# Reshaping a nanobody against a VapC toxin

The target is a type II toxin-antitoxin system VapC family toxin from a Nitrospirota bacterium: MNVKKKILLDSYAILAFLNKEKKYQIVLNLLKEARLGKRLLIMNQINAGEVYYHVKKRNLTENFDKFWKTFLMLPIEFICNDFELVIEAAKLKSIHSISFADCFAAATAIKENVSIVTGDPDFKKLKKKVSVEWLGY

The starting binder is a nanobody: QVQLQESGGGLVQAGGSLRLSCAASGSIDLILFDTWYRQAPGKQREWVATMLMGVNKDYASSVEGRFTLSRDNAKNTVYLQMNSLKPEDTAVYYCNLIADFEEYWGQGTQVTVSS

This is the structural model for those sequences.
């Protein structure tokens, strides 16, 4: 009856939201839908790690641990990486000129048969393999 | 249901200080962003400062070093401490809260800095 629409967030989408960049409202609305149980949001753990080091590197706040705890409470399922998924990401890396981290996002989206929310133009190189919901430029 | 009320504005001489308050009424569980904007007459609303998830603070270059965000969770109130005020800081200051994935705005408080 109520099949929840599942969608993947990459690190670009999350960082754009955290920085209140243009189109952050799209990610805010997805989080609201997920909190209300109307949508399932997923993110690969590698891309969550990108959020960790990008925020940590740019912020010298003594309260980073509080930020990280709050971030982990967002209504997002963090997908772990078994060896099969690592190899699927590696296959994408061997063919496409994109980062290995982006390959994990793409491999996860393919496996889960879902779209990726991103504004990272490198995902244009994957247009025939994954559906992308663009945050736009 | 949630309502924001700014206070603490007023008239101050250049070099002086003011502390703005933004008090939220109603129940709030998850605070995502506390943001201050300002708008001078005839100009576009300008971002001043944001606090992410109650901890990470960022400031517009025009106010960095002079303005400080803080939050009192017991009072559900965010503060903007404004020091070394300049005439160009004259504006209506608006607080903006994103909490529980909803966005709320205050009605604004006037800050006037005379030379």
């Amino acid at each position: 009856m109520n099949v929840k629409k599942k969608i993947l967030l990459d690190s670009y989408a999350i960082l754009a939201f955290l920085n209140k960049e243009k189109k952050y409202q799209i990610v805010l609305n997805l989080l609201k839908e997920a909190r209300l149980g109307k949508r399932l949001l997923i993110m690969n753990q590698i891309n969550a790690g990108e959020v960790y080091y990008h925020v940590k590197k740019r912020n010298l706040t003594e309260n980073f641990d509080k930020f990280w705890k709050t971030f982990l409470m967002l209504p997002i399922e963090f997908i772990c990486n078994d060896f099969e998924l690592v190899i699927e990401a590696a296959k994408l890396k061997s063919i496409h000129s994109i980062s290995f981290a982006d390959c994990f996002a793409a491999a996860t989206a393919i496996k889960e048969n879902v779209s990726i929310v991103t504004g990272d133009p490198d995902f244009k190189k994957l247009k025939k393999k994954v559906s992308v919901e663009w945050l736009g430029y | 249901q949630v309502q924001l009320q700014e206070s603490g504005g007023g008239l101050v001489q250049a070099g002086g200080s003011l502390r703005l308050s933004c008090a939220a009424s109603g129940s709030i569980d998850l605070i995502l962003f506390d943001t201050w904007y300002r708008q001078a007459p005839g100009k576009q609303r300008e971002w001043v400062a944001t606090m992410l998830m109650g901890v990470n603070k960022d400031y517009a270059s025009s106010v960095e070093g002079r303005f400080t965000l803080s939050r009192d969770n017991a009072k559900n109130t965010v503060y903007l401490q404004m020091n070394s005020l300049k005439p160009e800081d004259t504006a209506v200051y608006y607080c903006n809260l994103i909490a529980d994935f909803e966005e709320y705005w205050g009605q604004g408080t006037q800050v006037t800095v005379s030379s």

The site is largely helical. The binder's CDR2 rests on a hydrophobic patch around target L18, F67 and F71, while CDR3 lies along target L28, K32 and R35. Target K20 hydrogen-bonds to binder T35, Y37 and N96. Numbering runs sequentially along each chain, without an antibody scheme.

All structures and binding effects here are a prediction model's presumably sensible guesses, and none has been measured. Each candidate is made from, and compared with, the best design so far, called the template.

## Candidate 1

What follows from N to D at position 56 in CDR2 and E to D at position 103 in CDR3? N56 grazes target N59, and E103 hydrogen-bonds to target Q25.

The candidate ranks about level, so the template stays. D56 forms a salt bridge with target R58, while the shorter D103 loses its hydrogen bond. Gain and loss may cancel.

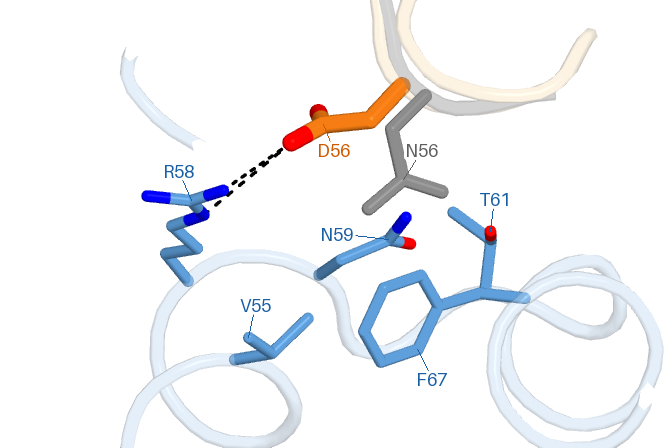
N to D at position 56, with the old side chain gray, the new one orange and target residues, including R58 and N59, blue. These views use one predicted model apiece and draw its polar contacts as dashes; the text follows the consensus of the predictions, so the two can differ.

## Candidate 2

How does the binder fare with F to I at position 33 in CDR1 and L to V at position 52 in CDR2? F33 lies against target F17, L18 and K20, and L52 against target L18 and F67.

It ranks higher and becomes the template. In a shifted pose, V52 takes over target F17, L18 and K20, while I33 makes only light contact. Binder M53 gains target L18, though T35 and Y37 lose their bonds to target K20. Smaller side chains may let CDR2 settle closer, but neither change can be credited alone.

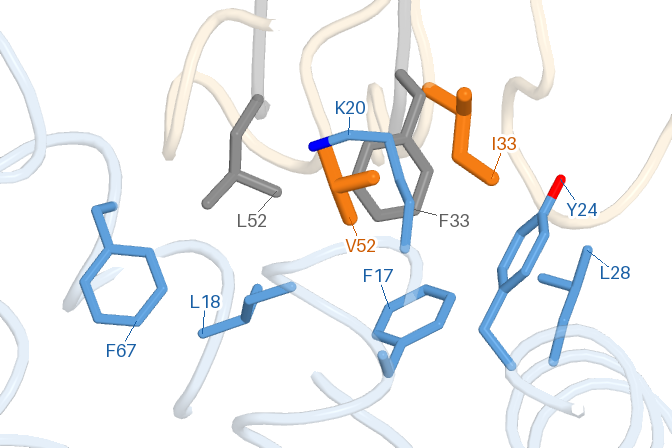
L to V at position 52 and F to I at position 33, beside target F17, L18 and K20.

## Candidate 3

What about L to Y at position 32 with I to V at position 33? Both old CDR1 residues brush the target, L32 at L28 and L74, and I33 at F17, Y24 and L28.

The calculation strongly disfavors the pair. No reliable pose emerges, so contacts cannot explain why.

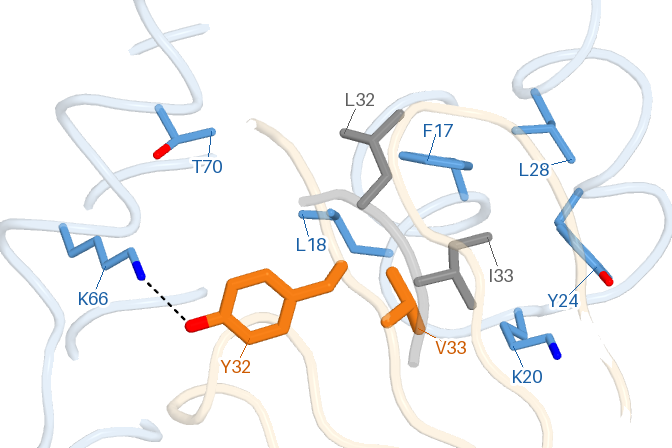
I to V at position 33 and L to Y at position 32, with target F17, Y24 and L28.

## Candidate 4

Where do L to A at position 30 and I to L at position 33 lead? In CDR1, L30 rests on target M73, and I33 skims target F17, Y24 and L28.

This candidate ranks lower. L33 sits against target F17, but A30 scarcely reaches target M73, and binder E102 loses its salt bridge to target K32. These losses may outweigh new contacts from binder D29.

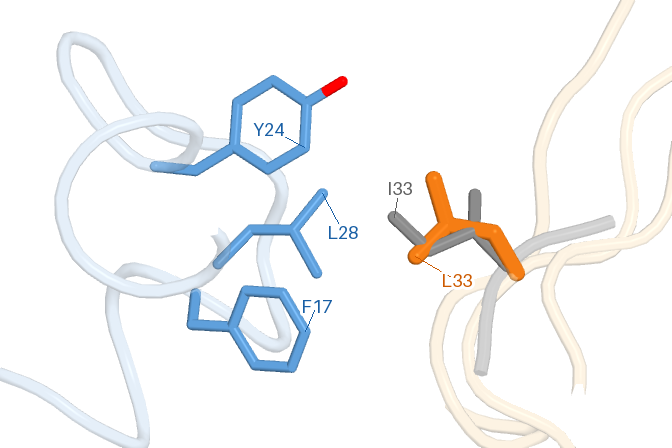
I to L at position 33, near target F17, Y24 and L28.

## Candidate 5

What comes of V to I at position 52 and N to D at position 56? V52 contacts target F17, L18 and K20. In this template, N56 hydrogen-bonds to target N19 and makes backbone bonds with target K20 and L60.

The changes are predicted to diminish binding. The pose moves, leaving I52 on target L18 and D56 on target N59, without those hydrogen bonds. Position 56 plausibly has more to lose than in candidate 1, though the larger I52 may also matter.

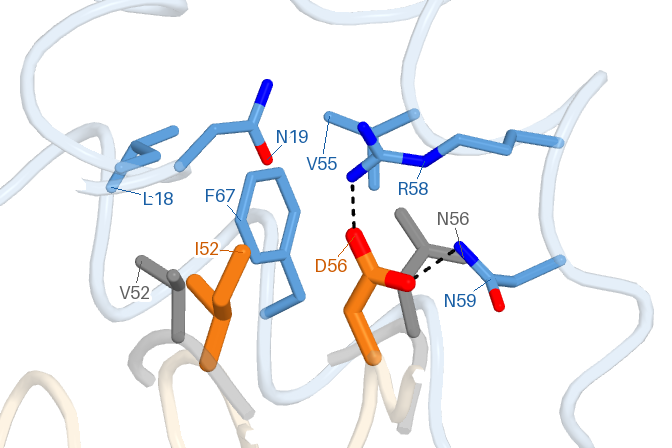
N to D at position 56 and V to I at position 52 near target L18, N19 and N59, with the old binder overlaid on the new pose.

## Candidate 6

How do L to F at position 30 and I to R at position 33 compare with the template? L30 meets target M73, while I33 lightly touches target F17, Y24 and L28.

The ranking hardly moves, and the template is kept. The binder docks differently, with F30 on target N63, K66 and F67, and R33 hydrogen-bonding to target Y24 and the backbone of F17, N19 and K20. This looks like an exchange of comparable arrangements.

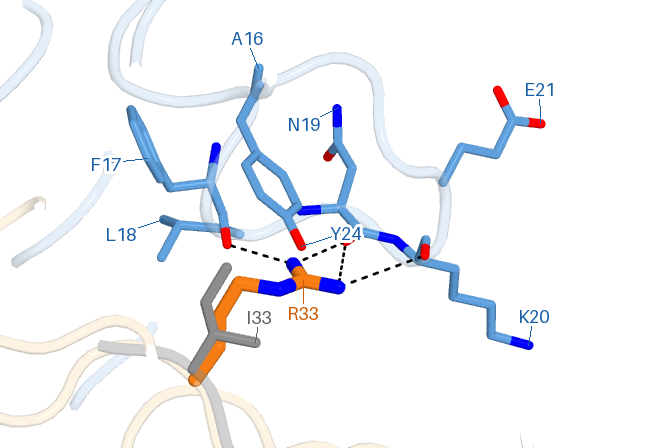
I to R at position 33 near target F17, N19, K20 and Y24, with the old binder overlaid on the new pose.

## Candidate 7

What happens with D to L at position 29 and L to Q at position 32? These CDR1 residues only graze the target, D29 at M73 and L32 at L28 and L74.

The pair ranks far lower. L29 still just brushes target M73, and Q32 finds no lasting partner. Such small contact differences leave the large drop unexplained.

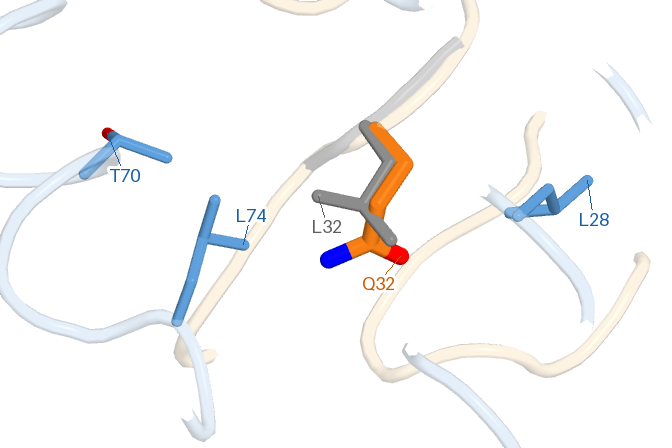
L to Q at position 32, with target L28, T70 and L74.

## Candidate 8

How does CDR2 respond to V to I at position 55 and N to G at position 56? Binder V55 lies on target L60 and F67, and N56 bonds with target N19, K20 and L60.

Predicted binding falls sharply. I55 adds target L18 and T61, but G56 keeps only faint contacts. The lost hydrogen bonds and glycine's flexibility are likely causes, although a cost from I55 cannot be excluded.

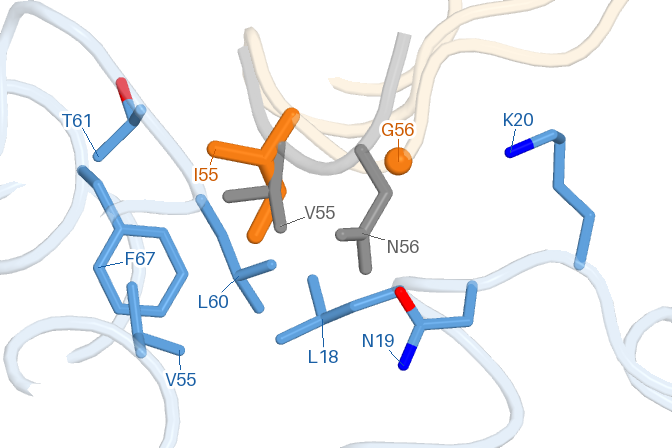
V to I at position 55 and N to G at position 56, beside target N19, K20, L60 and F67.

## Candidate 9

What is the effect of G to T at position 54 in CDR2 and I to L at position 98 in CDR3? G54 bonds through its backbone to target T61, and I98 just reaches target L28.

The candidate is heavily disfavored by the calculation. Yet T54 adds a hydrogen bond to target T61, and L98 settles on target L28. Binder E102 loses its salt bridge, but contacts explain the drop poorly. Perhaps the loop needs a backbone shape that suits glycine.

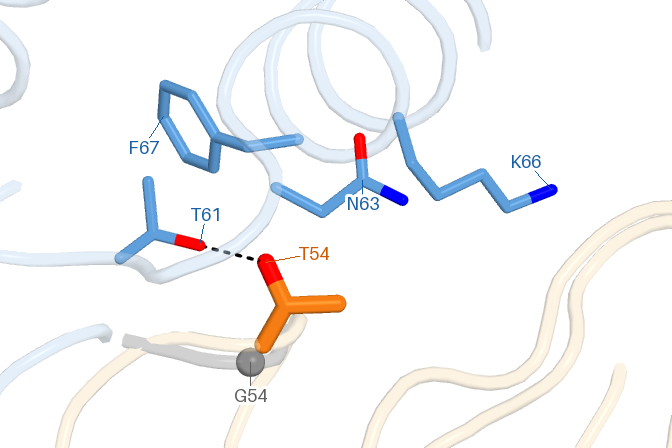
G to T at position 54, near target T61, N63 and F67.

## Candidate 10

What if I to G at position 33 accompanies N to D at position 56? I33 skims target F17, Y24 and L28, while N56 bonds with target N19, K20 and L60.

This design ranks much lower and has no dependable pose. Removing a hydrophobic side chain while disturbing those bonds may unsettle both loops.

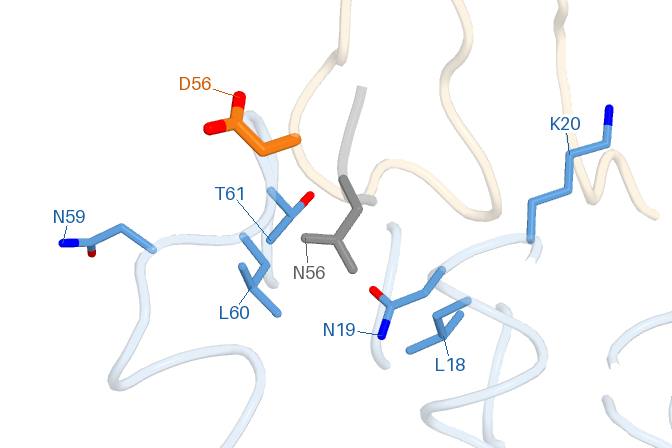
N to D at position 56, with target N19, K20 and L60.

## Candidate 11

What do M to F at position 53 and D to R at position 58 do in CDR2? M53 sits among target L18, F67, T70, F71 and L74, and D58 lies against target K20.

Together they are predicted to boost binding, and this becomes the template. The pose shifts, and F53 keeps the same patch except for L74. Binder R58 hydrogen-bonds to the backbone of target N19, I33 gains target L18 and K20, and T35 regains its bond to K20. The ring may suit the target's phenylalanines, and arginine has the reach to donate a bond, but their contributions cannot be separated.

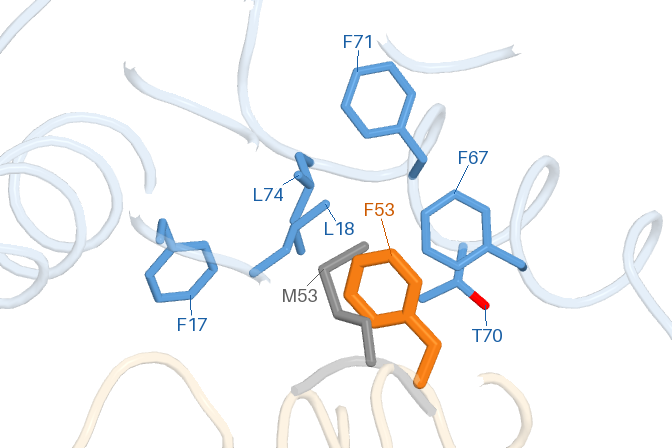
M to F at position 53, among target L18, F67, T70 and F71.

## Candidate 12

How do L to I at position 30 and F to I at position 53 fare? L30 now grazes target T70 and M73, and F53 covers target L18, F67, T70 and F71.

The calculation disfavors them. As the pose moves, I53 trades target T70 and F71 for L60 and T61, and I30 lands on target T61 and F67. A short, branched side chain may span the patch less well than phenylalanine or methionine.

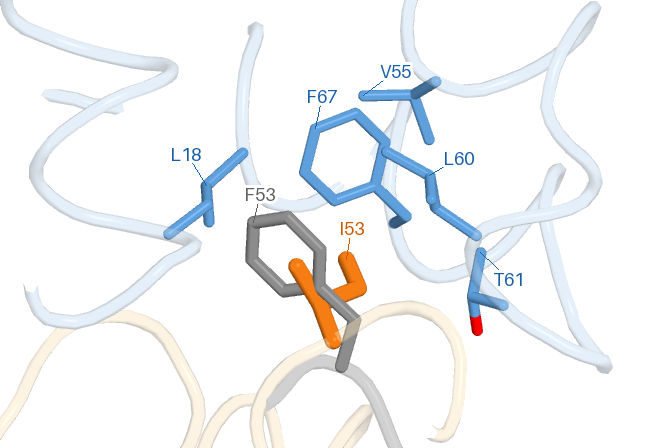
F to I at position 53 near target L18, L60 and F67, with the old binder overlaid on the new pose.

## Candidate 13

What results from F to S at position 53 and I to K at position 98? F53 occupies the patch around target F67, and I98 now rests on target Y24 and L28.

The candidate ranks far below the template, with no trustworthy pose. A small polar residue and a charged one are probably poor partners for these hydrophobic surfaces.

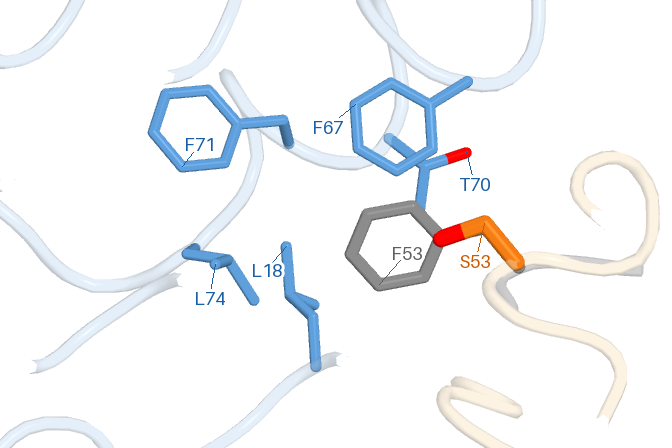
F to S at position 53 near target L18, F67 and F71, with the variant overlaid on the template's pose.

## Candidate 14

Where do N to L at position 56 and I to V at position 98 leave the design? N56 now only brushes target V55, N59 and F67, while I98 contacts target Y24 and L28.

Predicted binding is essentially unchanged, and the template stands. L56 fits more closely against the same neighbors, while V98 loses target Y24, so the effects may offset. In this pose, N56 has no hydrogen bonds with the target to give up.

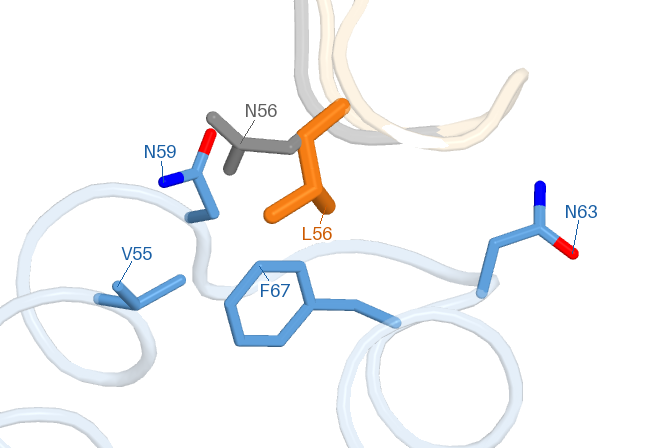
N to L at position 56, beside target V55, N59 and F67.

## Candidate 15

What about R to V at position 58 with F to Y at position 101? Binder R58 bonds to the backbone of target N19. In CDR3, F101 nestles among target L28, L31, K32, R35, L74 and P75.

The pair is predicted to diminish binding greatly, and its placement is uncertain. Valine cannot make arginine's hydrogen bond, and tyrosine's hydroxyl may fit badly in a largely nonpolar pocket. Either could be responsible.

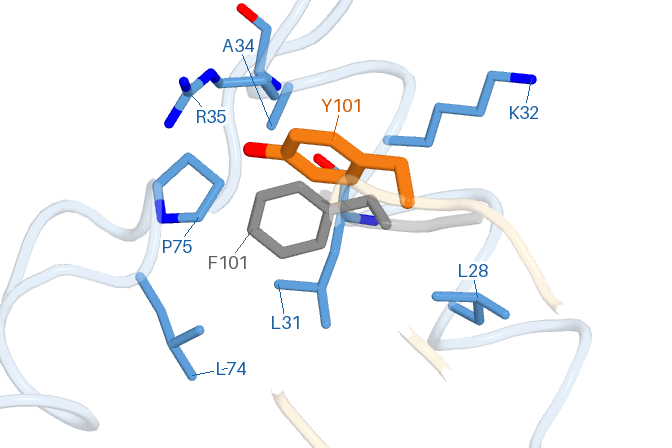
F to Y at position 101 near target L28, L31, R35 and L74, with the variant overlaid on the template's pose.

## Candidate 16

What follows from T to Y at position 35 in CDR1 and T to V at position 50 in CDR2? T35 hydrogen-bonds to target K20, and T50 lightly touches target L18.

The result ranks far lower. Y35 bonds to the backbone of target N19 and merely lies against K20, V50 has no stable contact, and binder I98 loses target Y24. The bulky ring may disrupt the polar setting around the lysine.

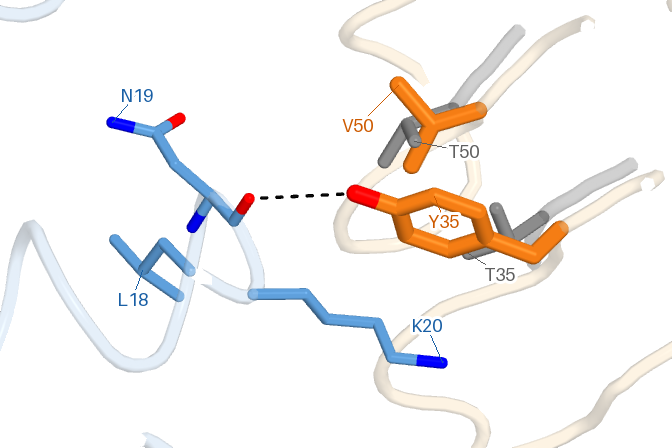
T to Y at position 35 and T to V at position 50, with target L18, N19 and K20.

## What this target wants

The best design is candidate 11: QVQLQESGGGLVQAGGSLRLSCAASGSIDLILIDTWYRQAPGKQREWVATMVFGVNKRYASSVEGRFTLSRDNAKNTVYLQMNSLKPEDTAVYYCNLIADFEEYWGQGTQVTVSS

It carries F to I at position 33, L to V at position 52, M to F at position 53 and D to R at position 58. It ranks far higher than the start, and its interface is predicted with confidence.

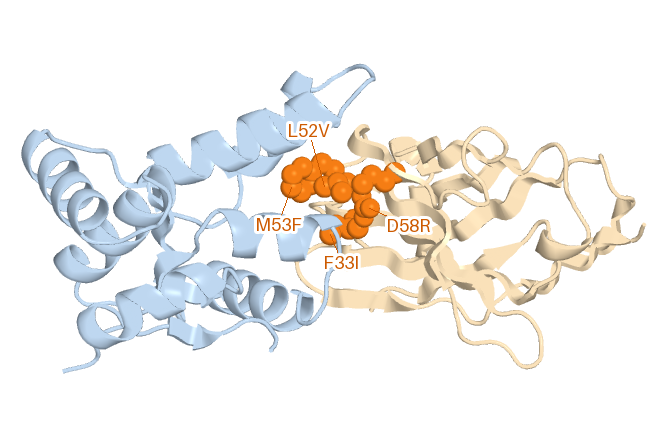
The whole final complex, with the target pale blue, the binder pale orange and side chains that differ from the start as orange spheres.

The predictions favor hydrophobic side chains on two patches. Binder F53, flanked by V52 and V55, covers the area around target L18 and F67. Binder F101 and I98 cover the area around target L28, with E102 pairing with target K32 alongside.

Around target K20, they favor polar partners: hydrogen bonds from binder T35, Y37 and N96, and a salt bridge from E103. Nearby, a medium-sized hydrophobic residue at binder position 33 meets target F17 and L18, and a long hydrogen-bond donor at 58 reaches the backbone of target N19.

Because the changes come in pairs, warnings about single positions are tentative. The predictions disfavor designs that shorten binder F53, put tyrosine at 35 or 101, replace L32 or G54, or replace N56 while it is hydrogen-bonded to the target. Added contacts alone do not ensure a higher rank, and what a position needs can change when the pose moves.